Student: A phenylalanine in a loop of our target, a Flavobacterium alpha/beta hydrolase, meets both helices of a 64-residue minibinder.

The target sequence: MKNLFIAFTFLFTTSLLAQTHQIVKHNGETMDVNFIKKENNIVYYTLPQSAEEKTISQYAVSQLNEKSKSASAILSEKIQLNGKSDYKKVVVLEKHQTEGLTESGIITSFYGGLKGESPLSFSDSGEKRLKENAALKESPFIVIISNNPKDLKAILYTY

The starting binder: SIDELMDLIIEASFAVAKMLQEIVDEAKNNGDENADEIEEAAKEILHKVQFMGDQILDEAEAQQ

A model of the two together, with the target as the first chain:
């Protein structure tokens, strides 16, 4: 009985300290976690001593390190933006894909086409203009709020 | 105000866009042999005007 109690206590305490992986963020922060899964550019995990399922955007994560195998997996590359010509590198996200990224501002802009008139045959798209603005501000990610000629808005996210 | 500045920039940009569209449409309707070049020039002009508008708004916001 005494030896079984000691063994149970040891097993219980080691379980409370268990951590399977390390998340390395592009902003330099690291977290020791219990990894659950990676699905649709979202990493699902729990913190030590918690059963609460948490999420982080895969875009915020540089590496996922598996402790038991001393193995590393690159989850995303850091996006480098050098002016508006890099607009194609800017990623459009849904709001739920921004966890772990930092909101860095709002773009308020406009594009061709007058309200109630035919679209201009030669104007840039609203999405392209939002991406150009984001690239100029060195913000790799946007969530589009509105995409109309006189109401072109996005939230900026960075690491 | 930033809102008033934005309204002025949008109105100015759309006035330029409308003038450029009329020039391009006239060239195409007349069968101008340079219509494609005129349209490409119009695209470049409009892009520059709209980008300048974006930069003006950014500068105004940075000084608030």
């Amino acid at each position: 009985m005494k030896n079984l109690f000691i063994a149970f206590t040891f097993l219980f305490t080691t379980s409370l300290l268990a951590q399977t992986h390390q998340i390395v963020k592009h902003n330099g922060e690291t977290m020791d976690v219990n990894f659950i899964k990676k699905e649709n550019n979202i990493v699902y995990y729990t913190l030590p001593q918690s059963a609460e399922e948490k999420t982080i955007s895969q875009y915020a994560v540089s590496q996922l390190n598996e402790k038991s195998k001393s193995a590393s997996a690159i989850l995303s590359e850091k996006i480098q933006l050098n002016g508006k010509s890099d607009y194609k590198k800017v990623v459009v996200l849904e709001k739920h894909q921004t966890e772990g990224l930092t909101e860095s501002g709002i773009i308020t802009s406009f594009y061709g086409g007058l309200k109630g008139e035919s679209p201009l045959s030669f104007s840039d798209s609203g999405e392209k203009r939002l991406k150009e603005n984001a690239a100029l501000k060195e913000s790799p990610f946007i969530v589009i709020i509105s995409n109309n000629p006189k109401d072109l808005k996005a939230i900026l996210y960075t690491y | 105000s930033i809102d008033e500045l934005m309204d002025l920039i949008i109105e100015a940009s759309f006035a330029v866009a409308k003038m450029l569209q009329e020039i391009v449409d006239e060239a195409k309707n007349n069968g101008d042999e340079n219509a494609d070049e005129i349209e490409e020039a119009a695209k470049e002009i409009l892009h520059k005007v709209q980008f300048m508008g974006d930069q003006i708004l950014d500068e105004a916001e940075a000084q608030q």

How do they fit together?

Tutor: That is target F110, touched by binder I9, I10 and S13 from helix 1 and Q50 from helix 2. Target F122 gathers another cluster of binder side chains, and binder D54 forms a salt bridge with target R129. All structures and outcomes here are computed predictions, plausible but unconfirmed by measurement.

Student: With F14K/Q21E/I45A, does the binder become less sticky toward the target?

Tutor: No, it is predicted to be about equally sticky. In helix 1, F14 lies against target residues 111 to 114 and K150, whereas lysine finds no lasting partner. The binder shifts, and its residue 21 trades target L120 and F122 for L114 and K115, perhaps compensating. Binder position 45 has no steady contact either way. The start remains the working design.

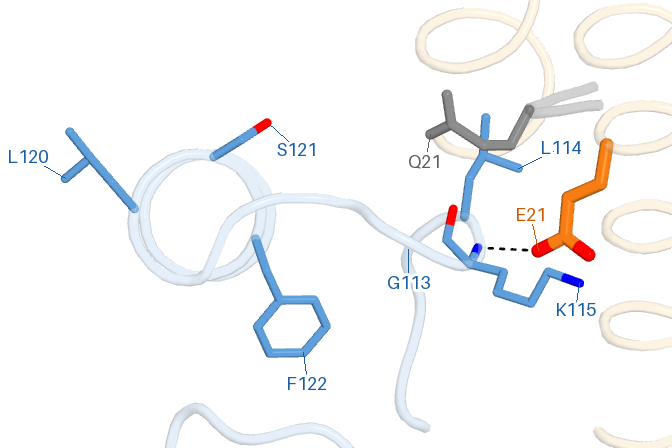
Binder Q21E near target L114, K115, L120 and F122, with the old side chain gray, the new one orange and target residues blue. Throughout, dashed lines are the polar contacts of just the one model drawn; the text follows the consensus of the predictions, so the two can differ.

Student: Is the L46P/Q50V/F51R mutant predicted to bind more strongly?

Tutor: No, it appears to bind more weakly. In helix 2, L46 meets target F122 and S123, Q50 meets target F110 and R129, and F51 meets target K84 and L136. The mutant cannot be placed reliably, but proline may disrupt the helix, and arginine may repel target K84.

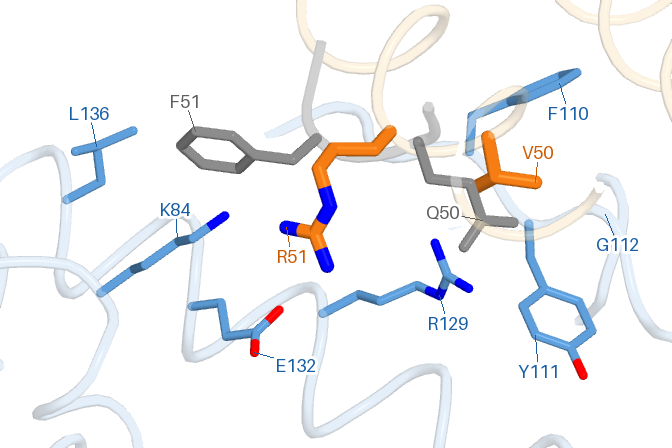
Binder Q50V/F51R near target K84, F110, R129 and L136.

Student: Suppose Q21E/E61D is introduced. What happens to binding?

Tutor: It is predicted to weaken. Binder Q21 touches target L120 and F122 and hydrogen-bonds to the backbone of target S121, while binder E61 has no steady partner. The new pose is uncertain, and Q21E also occurs in the tolerated first mutant, so the contacts leave the cause open.

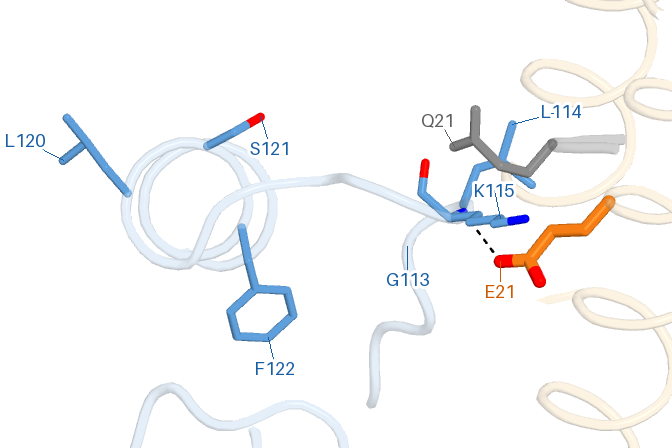
Binder Q21E near target L120, S121 and F122.

Student: In which direction does Q50L/D58T push binding?

Tutor: Sharply upward, by prediction. Binder L50 keeps glutamine's contacts with target F110 and R129 and adds G112 and D124. Leucine plausibly suits the aromatic ring and the arginine's hydrocarbon stem better than a polar amide does. Binder position 58 gives up a salt bridge with target K137, but threonine rests against target I107 and hydrogen-bonds to the backbone of T108. The binder also shifts, pairing its D7 with target K150. Neither mutation can take sole credit, and both enter the working design.

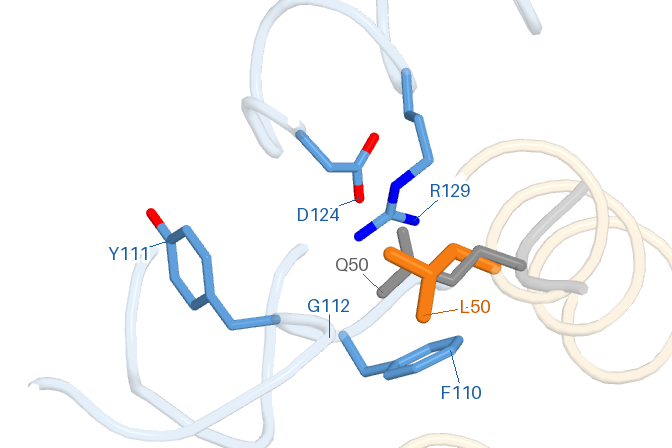
Binder Q50L near target F110, G112, D124 and R129.

Student: Does D7E/F14K/F51L make that design less sticky?

Tutor: Yes, far less in the prediction. Binder D7 pairs with target K150, F14 touches target G113, and F51 spans target K84, E132, N133 and L136. No dependable pose emerges. Putting a charge in place of the ring at position 14 may cost nonpolar contact, though the other mutations could contribute.

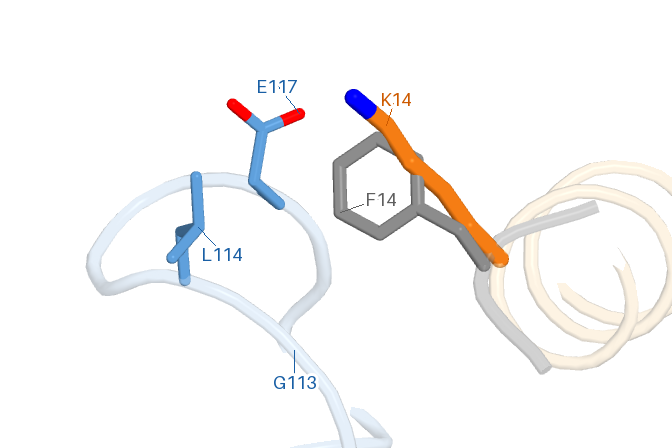
Binder F14K, overlaid on the working design's pose, near target G113, L114 and E117.

Student: Is F14K/Q21M/D54N predicted to bind more strongly?

Tutor: No, it appears to bind much more weakly. Binder D54 hydrogen-bonds to target S109 and N133 and pairs with R129, a salt bridge that neutral asparagine cannot make. Methionine lacks the amide with which binder Q21 bonds to target S118 and the L120 backbone, and the ring touching target G113 goes too. Any of these might matter, as the mutant's placement is unresolved.

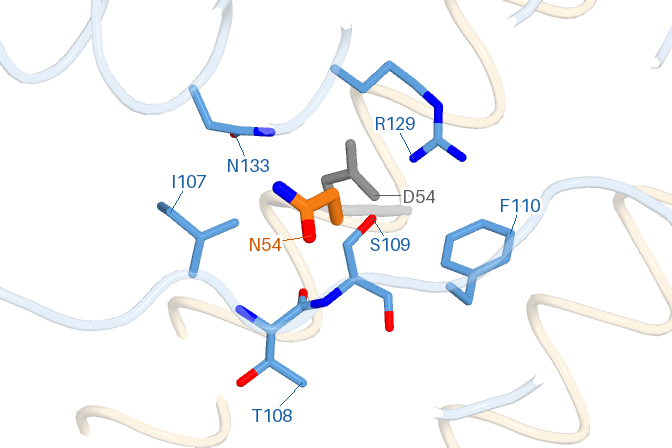
Binder D54N, overlaid on the working design's pose, near target S109, R129 and N133.

Student: Suppose the binder carries N29Q/L50R/F51E. What happens?

Tutor: Predicted binding falls steeply. Binder R50 loses leucine's contact with target F110 and sits close to target R129, where like charges probably repel. Binder E51 only grazes target K84, giving up the ring's broad contact, and the binder moves. Its position 29 has no steady partner before or after.

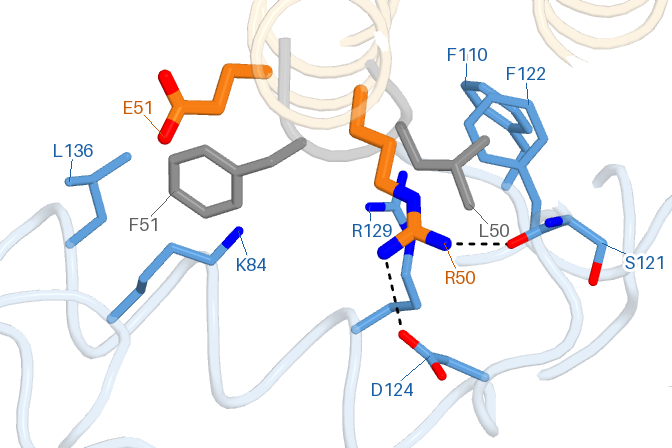
Binder L50R/F51E near target K84, F110, R129 and L136.

Student: Which way does F14K/Q21M/Q55W push binding?

Tutor: Far downward, as computed. Besides altering binder F14 and Q21, which face the target loop running through G113 and L120, it replaces Q55, a hydrogen-bond partner of target N133. Tryptophan might crowd that spot, but there is no trustworthy pose to show it.

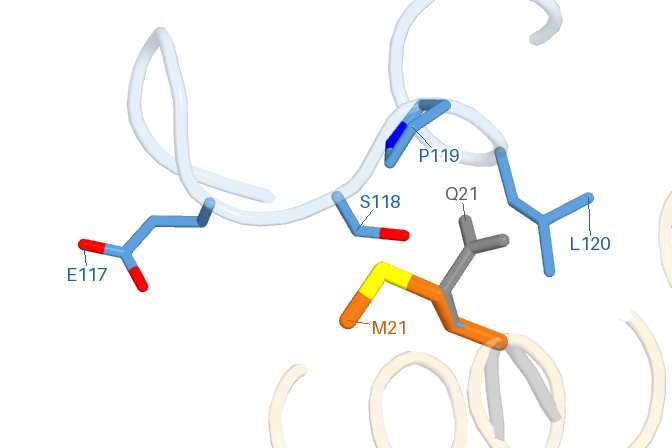
Binder Q21M, overlaid on the working design's pose, near target S118, P119 and L120.

Student: With S13P/K43R/L50V, is the binder less sticky?

Tutor: Yes, it is expected to be much less sticky. Binder S13 only brushes target F110, but proline there could distort helix 1. Valine at 50 may fall short of leucine's partners, including target F110 and R129. K43R keeps the charge beside target L120 and S123. With the new arrangement uncertain, these reasons stay tentative.

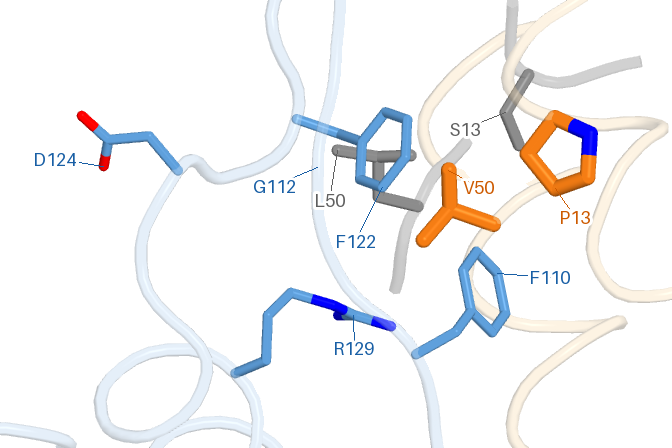
Binder S13P/L50V near target F110, F122 and R129.

Student: Is F14K/Q21E predicted to strengthen binding?

Tutor: No, it appears to weaken it greatly. Binder K14 loses the ring's contact with target G113, and E21 merely skims target S118 and L120, where glutamine makes hydrogen bonds. Binder E61 also loses a hydrogen bond to target T108. The starting design tolerates this pair alongside I45A, so its cost may depend on the pose and surrounding sequence.

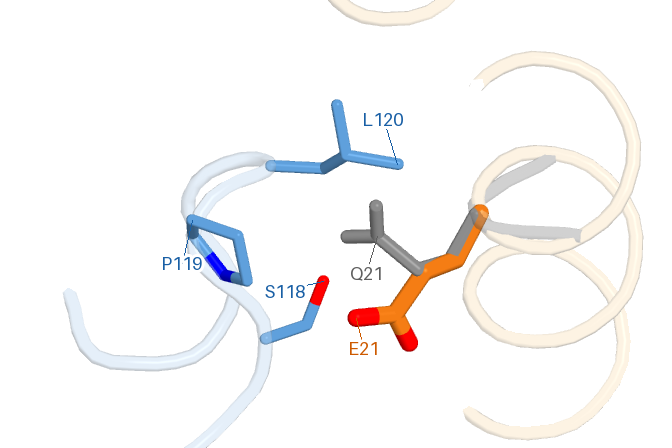
Binder Q21E near target S118, P119 and L120, with the old binder overlaid on the new pose.

Student: What would L50R/D54L/L57M do to binding?

Tutor: The prediction is a large loss. With no reliable pose, the likeliest reading is electrostatic: the mutant adds a positive charge near target R129 while removing binder D54, its acidic partner. Methionine may also alter the fit of binder L57 against target T108 and F110.

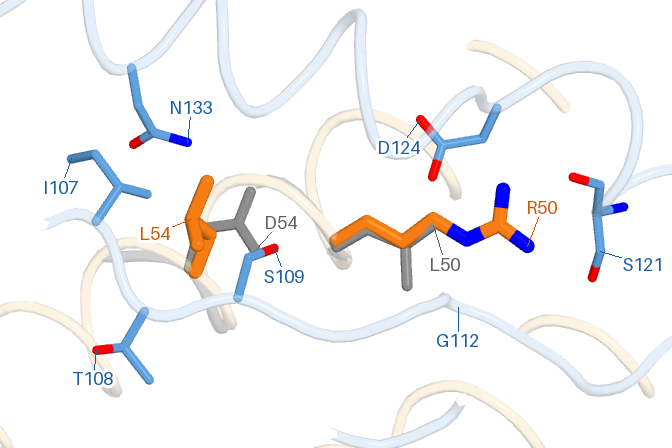
Binder L50R/D54L, overlaid on the working design's pose, near target S109, G112, D124 and N133.

Student: In which direction does A17S/E39D/A42Y move binding?

Tutor: Steeply downward, in the model. Binder A42 sits against target L120, which binder A17 and E39 touch lightly. Tyrosine may be too bulky there, and serine and aspartate favor helices less than the residues they replace. The mutant's own contacts are unclear.

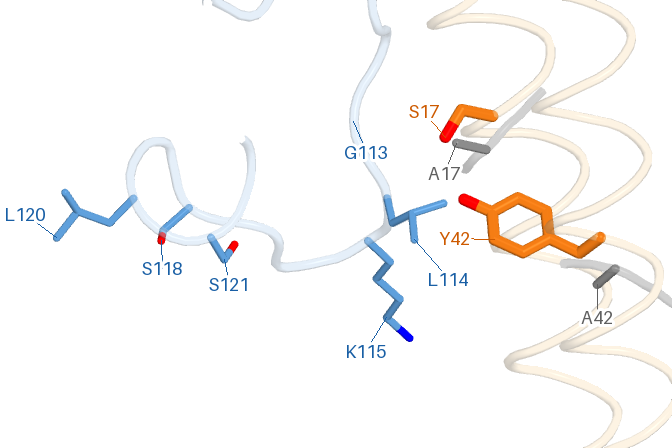
Binder A17S/A42Y near target S118, L120 and S121.

Student: Does K48E/F51L/E61D leave the binder less sticky?

Tutor: No, it is predicted to become stickier. Binder K48 has no steady partner, but glutamate forms a salt bridge with target K84. Binder L51 keeps target K84 and E132 and exchanges N133 and L136 for R129. Binder D61 preserves glutamate's hydrogen bond to target T108 and salt bridge with K153. The new charge pair is an appealing explanation, though it isn't isolated. F51L and E61D both occur in weaker mutants too, so a group's result is no verdict on each member. All three join the working design.

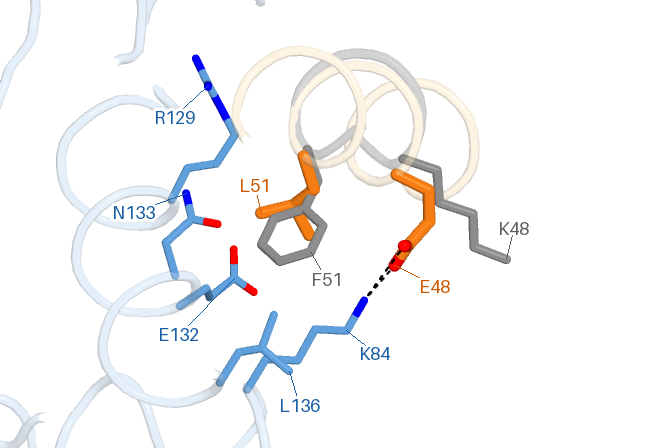
Binder K48E/F51L near target K84, R129 and E132.

Student: Is I10E/Q21M/L51Q predicted to bind more strongly than that?

Tutor: No, it appears far weaker. Binder I10 nestles among target F110, L114 and K150, where glutamate would probably be costly to bury despite the lysine. Methionine cannot reproduce binder Q21's hydrogen bond to the target L120 backbone, and glutamine puts a polar group where binder L51 meets target K84, R129 and E132. No clear pose separates these effects.

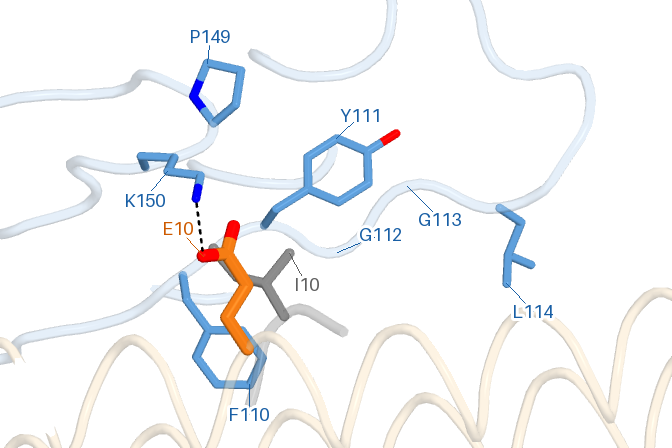
Binder I10E near target F110, L114 and K150.

Student: Suppose S13Y/E48Y/L57M goes in. What follows?

Tutor: Binding is expected to weaken greatly. Binder S13 now fits against target F110 and F122, perhaps leaving no room for tyrosine. E48Y removes the charge that pairs with target K84, and L57M changes a contact with target T108 and F110. Where this mutant would sit is uncertain.

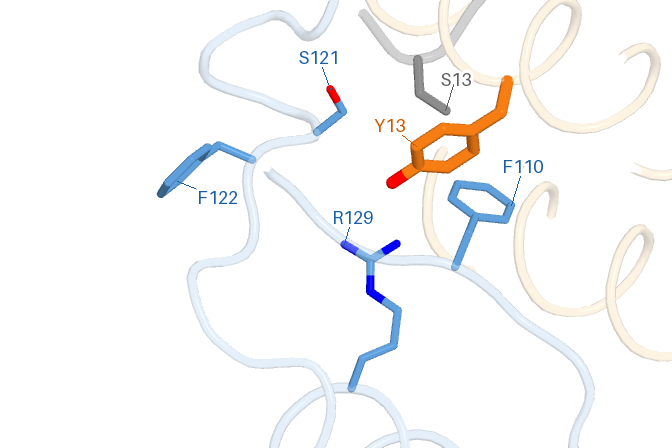
Binder S13Y near target F110, S121, F122 and R129.

Student: Which way does S13V/L50Q/T58H push binding?

Tutor: Far downward, by prediction. Glutamine returns polarity to binder position 50, beside target F110, F122 and R129. Histidine may not reproduce binder T58's fit against target I107 and the T108 backbone, and valine could crowd binder position 13. Without a settled pose, none can be singled out.

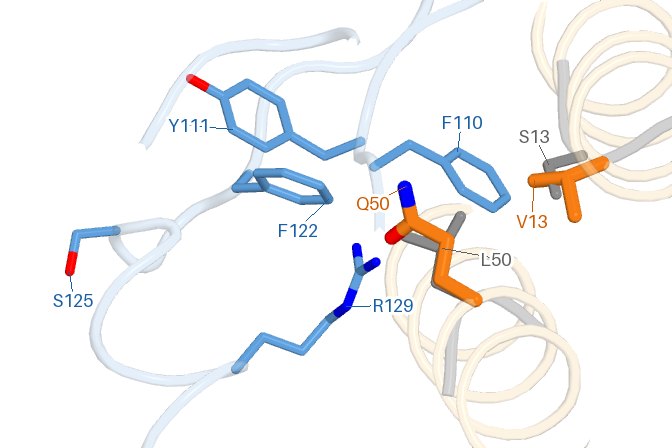
Binder S13V/L50Q near target F110, F122 and R129.

Student: Which design comes out best overall?

Tutor: The one carrying K48E/Q50L/F51L/D58T/E61D. It is predicted to bind far better than the start, with a confidently modelled interface.

Its sequence: SIDELMDLIIEASFAVAKMLQEIVDEAKNNGDENADEIEEAAKEILHEVLLMGDQILTEADAQQ

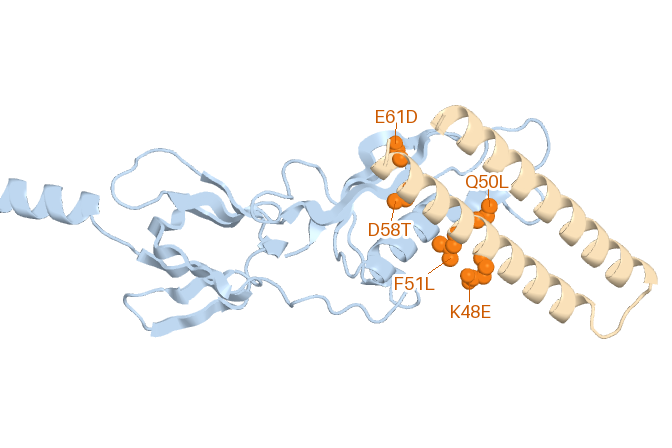
The final complex, with the target pale blue, the binder pale orange and side chains that differ from the start as orange spheres.

Student: So what does this target want from a binder?

Tutor: The mutations come in groups, so preferences at single positions are inferred. The predictions favor nonpolar cover for target F110, supplied by binder M6, I9, I10, L50 and L57, with a small residue at 13. Along the target loop holding L114, P119 and L120, they favor keeping the binder's aromatic F14 and hydrogen-bonding Q21.

Around that core, they favor acidic side chains facing positive ones: binder D7, E48, D54 and D61 pair with target K150, K84, R129 and K153, respectively. Binder T58 suits the target strand at I107 and T108, and L51 fits against the target helix at R129 and E132.

They disfavor proline within the helices, bulky rings at binder positions 13 and 42, charge at 10 or 14, and losing the acid at 54. At binder position 50, between target F110 and R129, they favor leucine over valine, glutamine or arginine.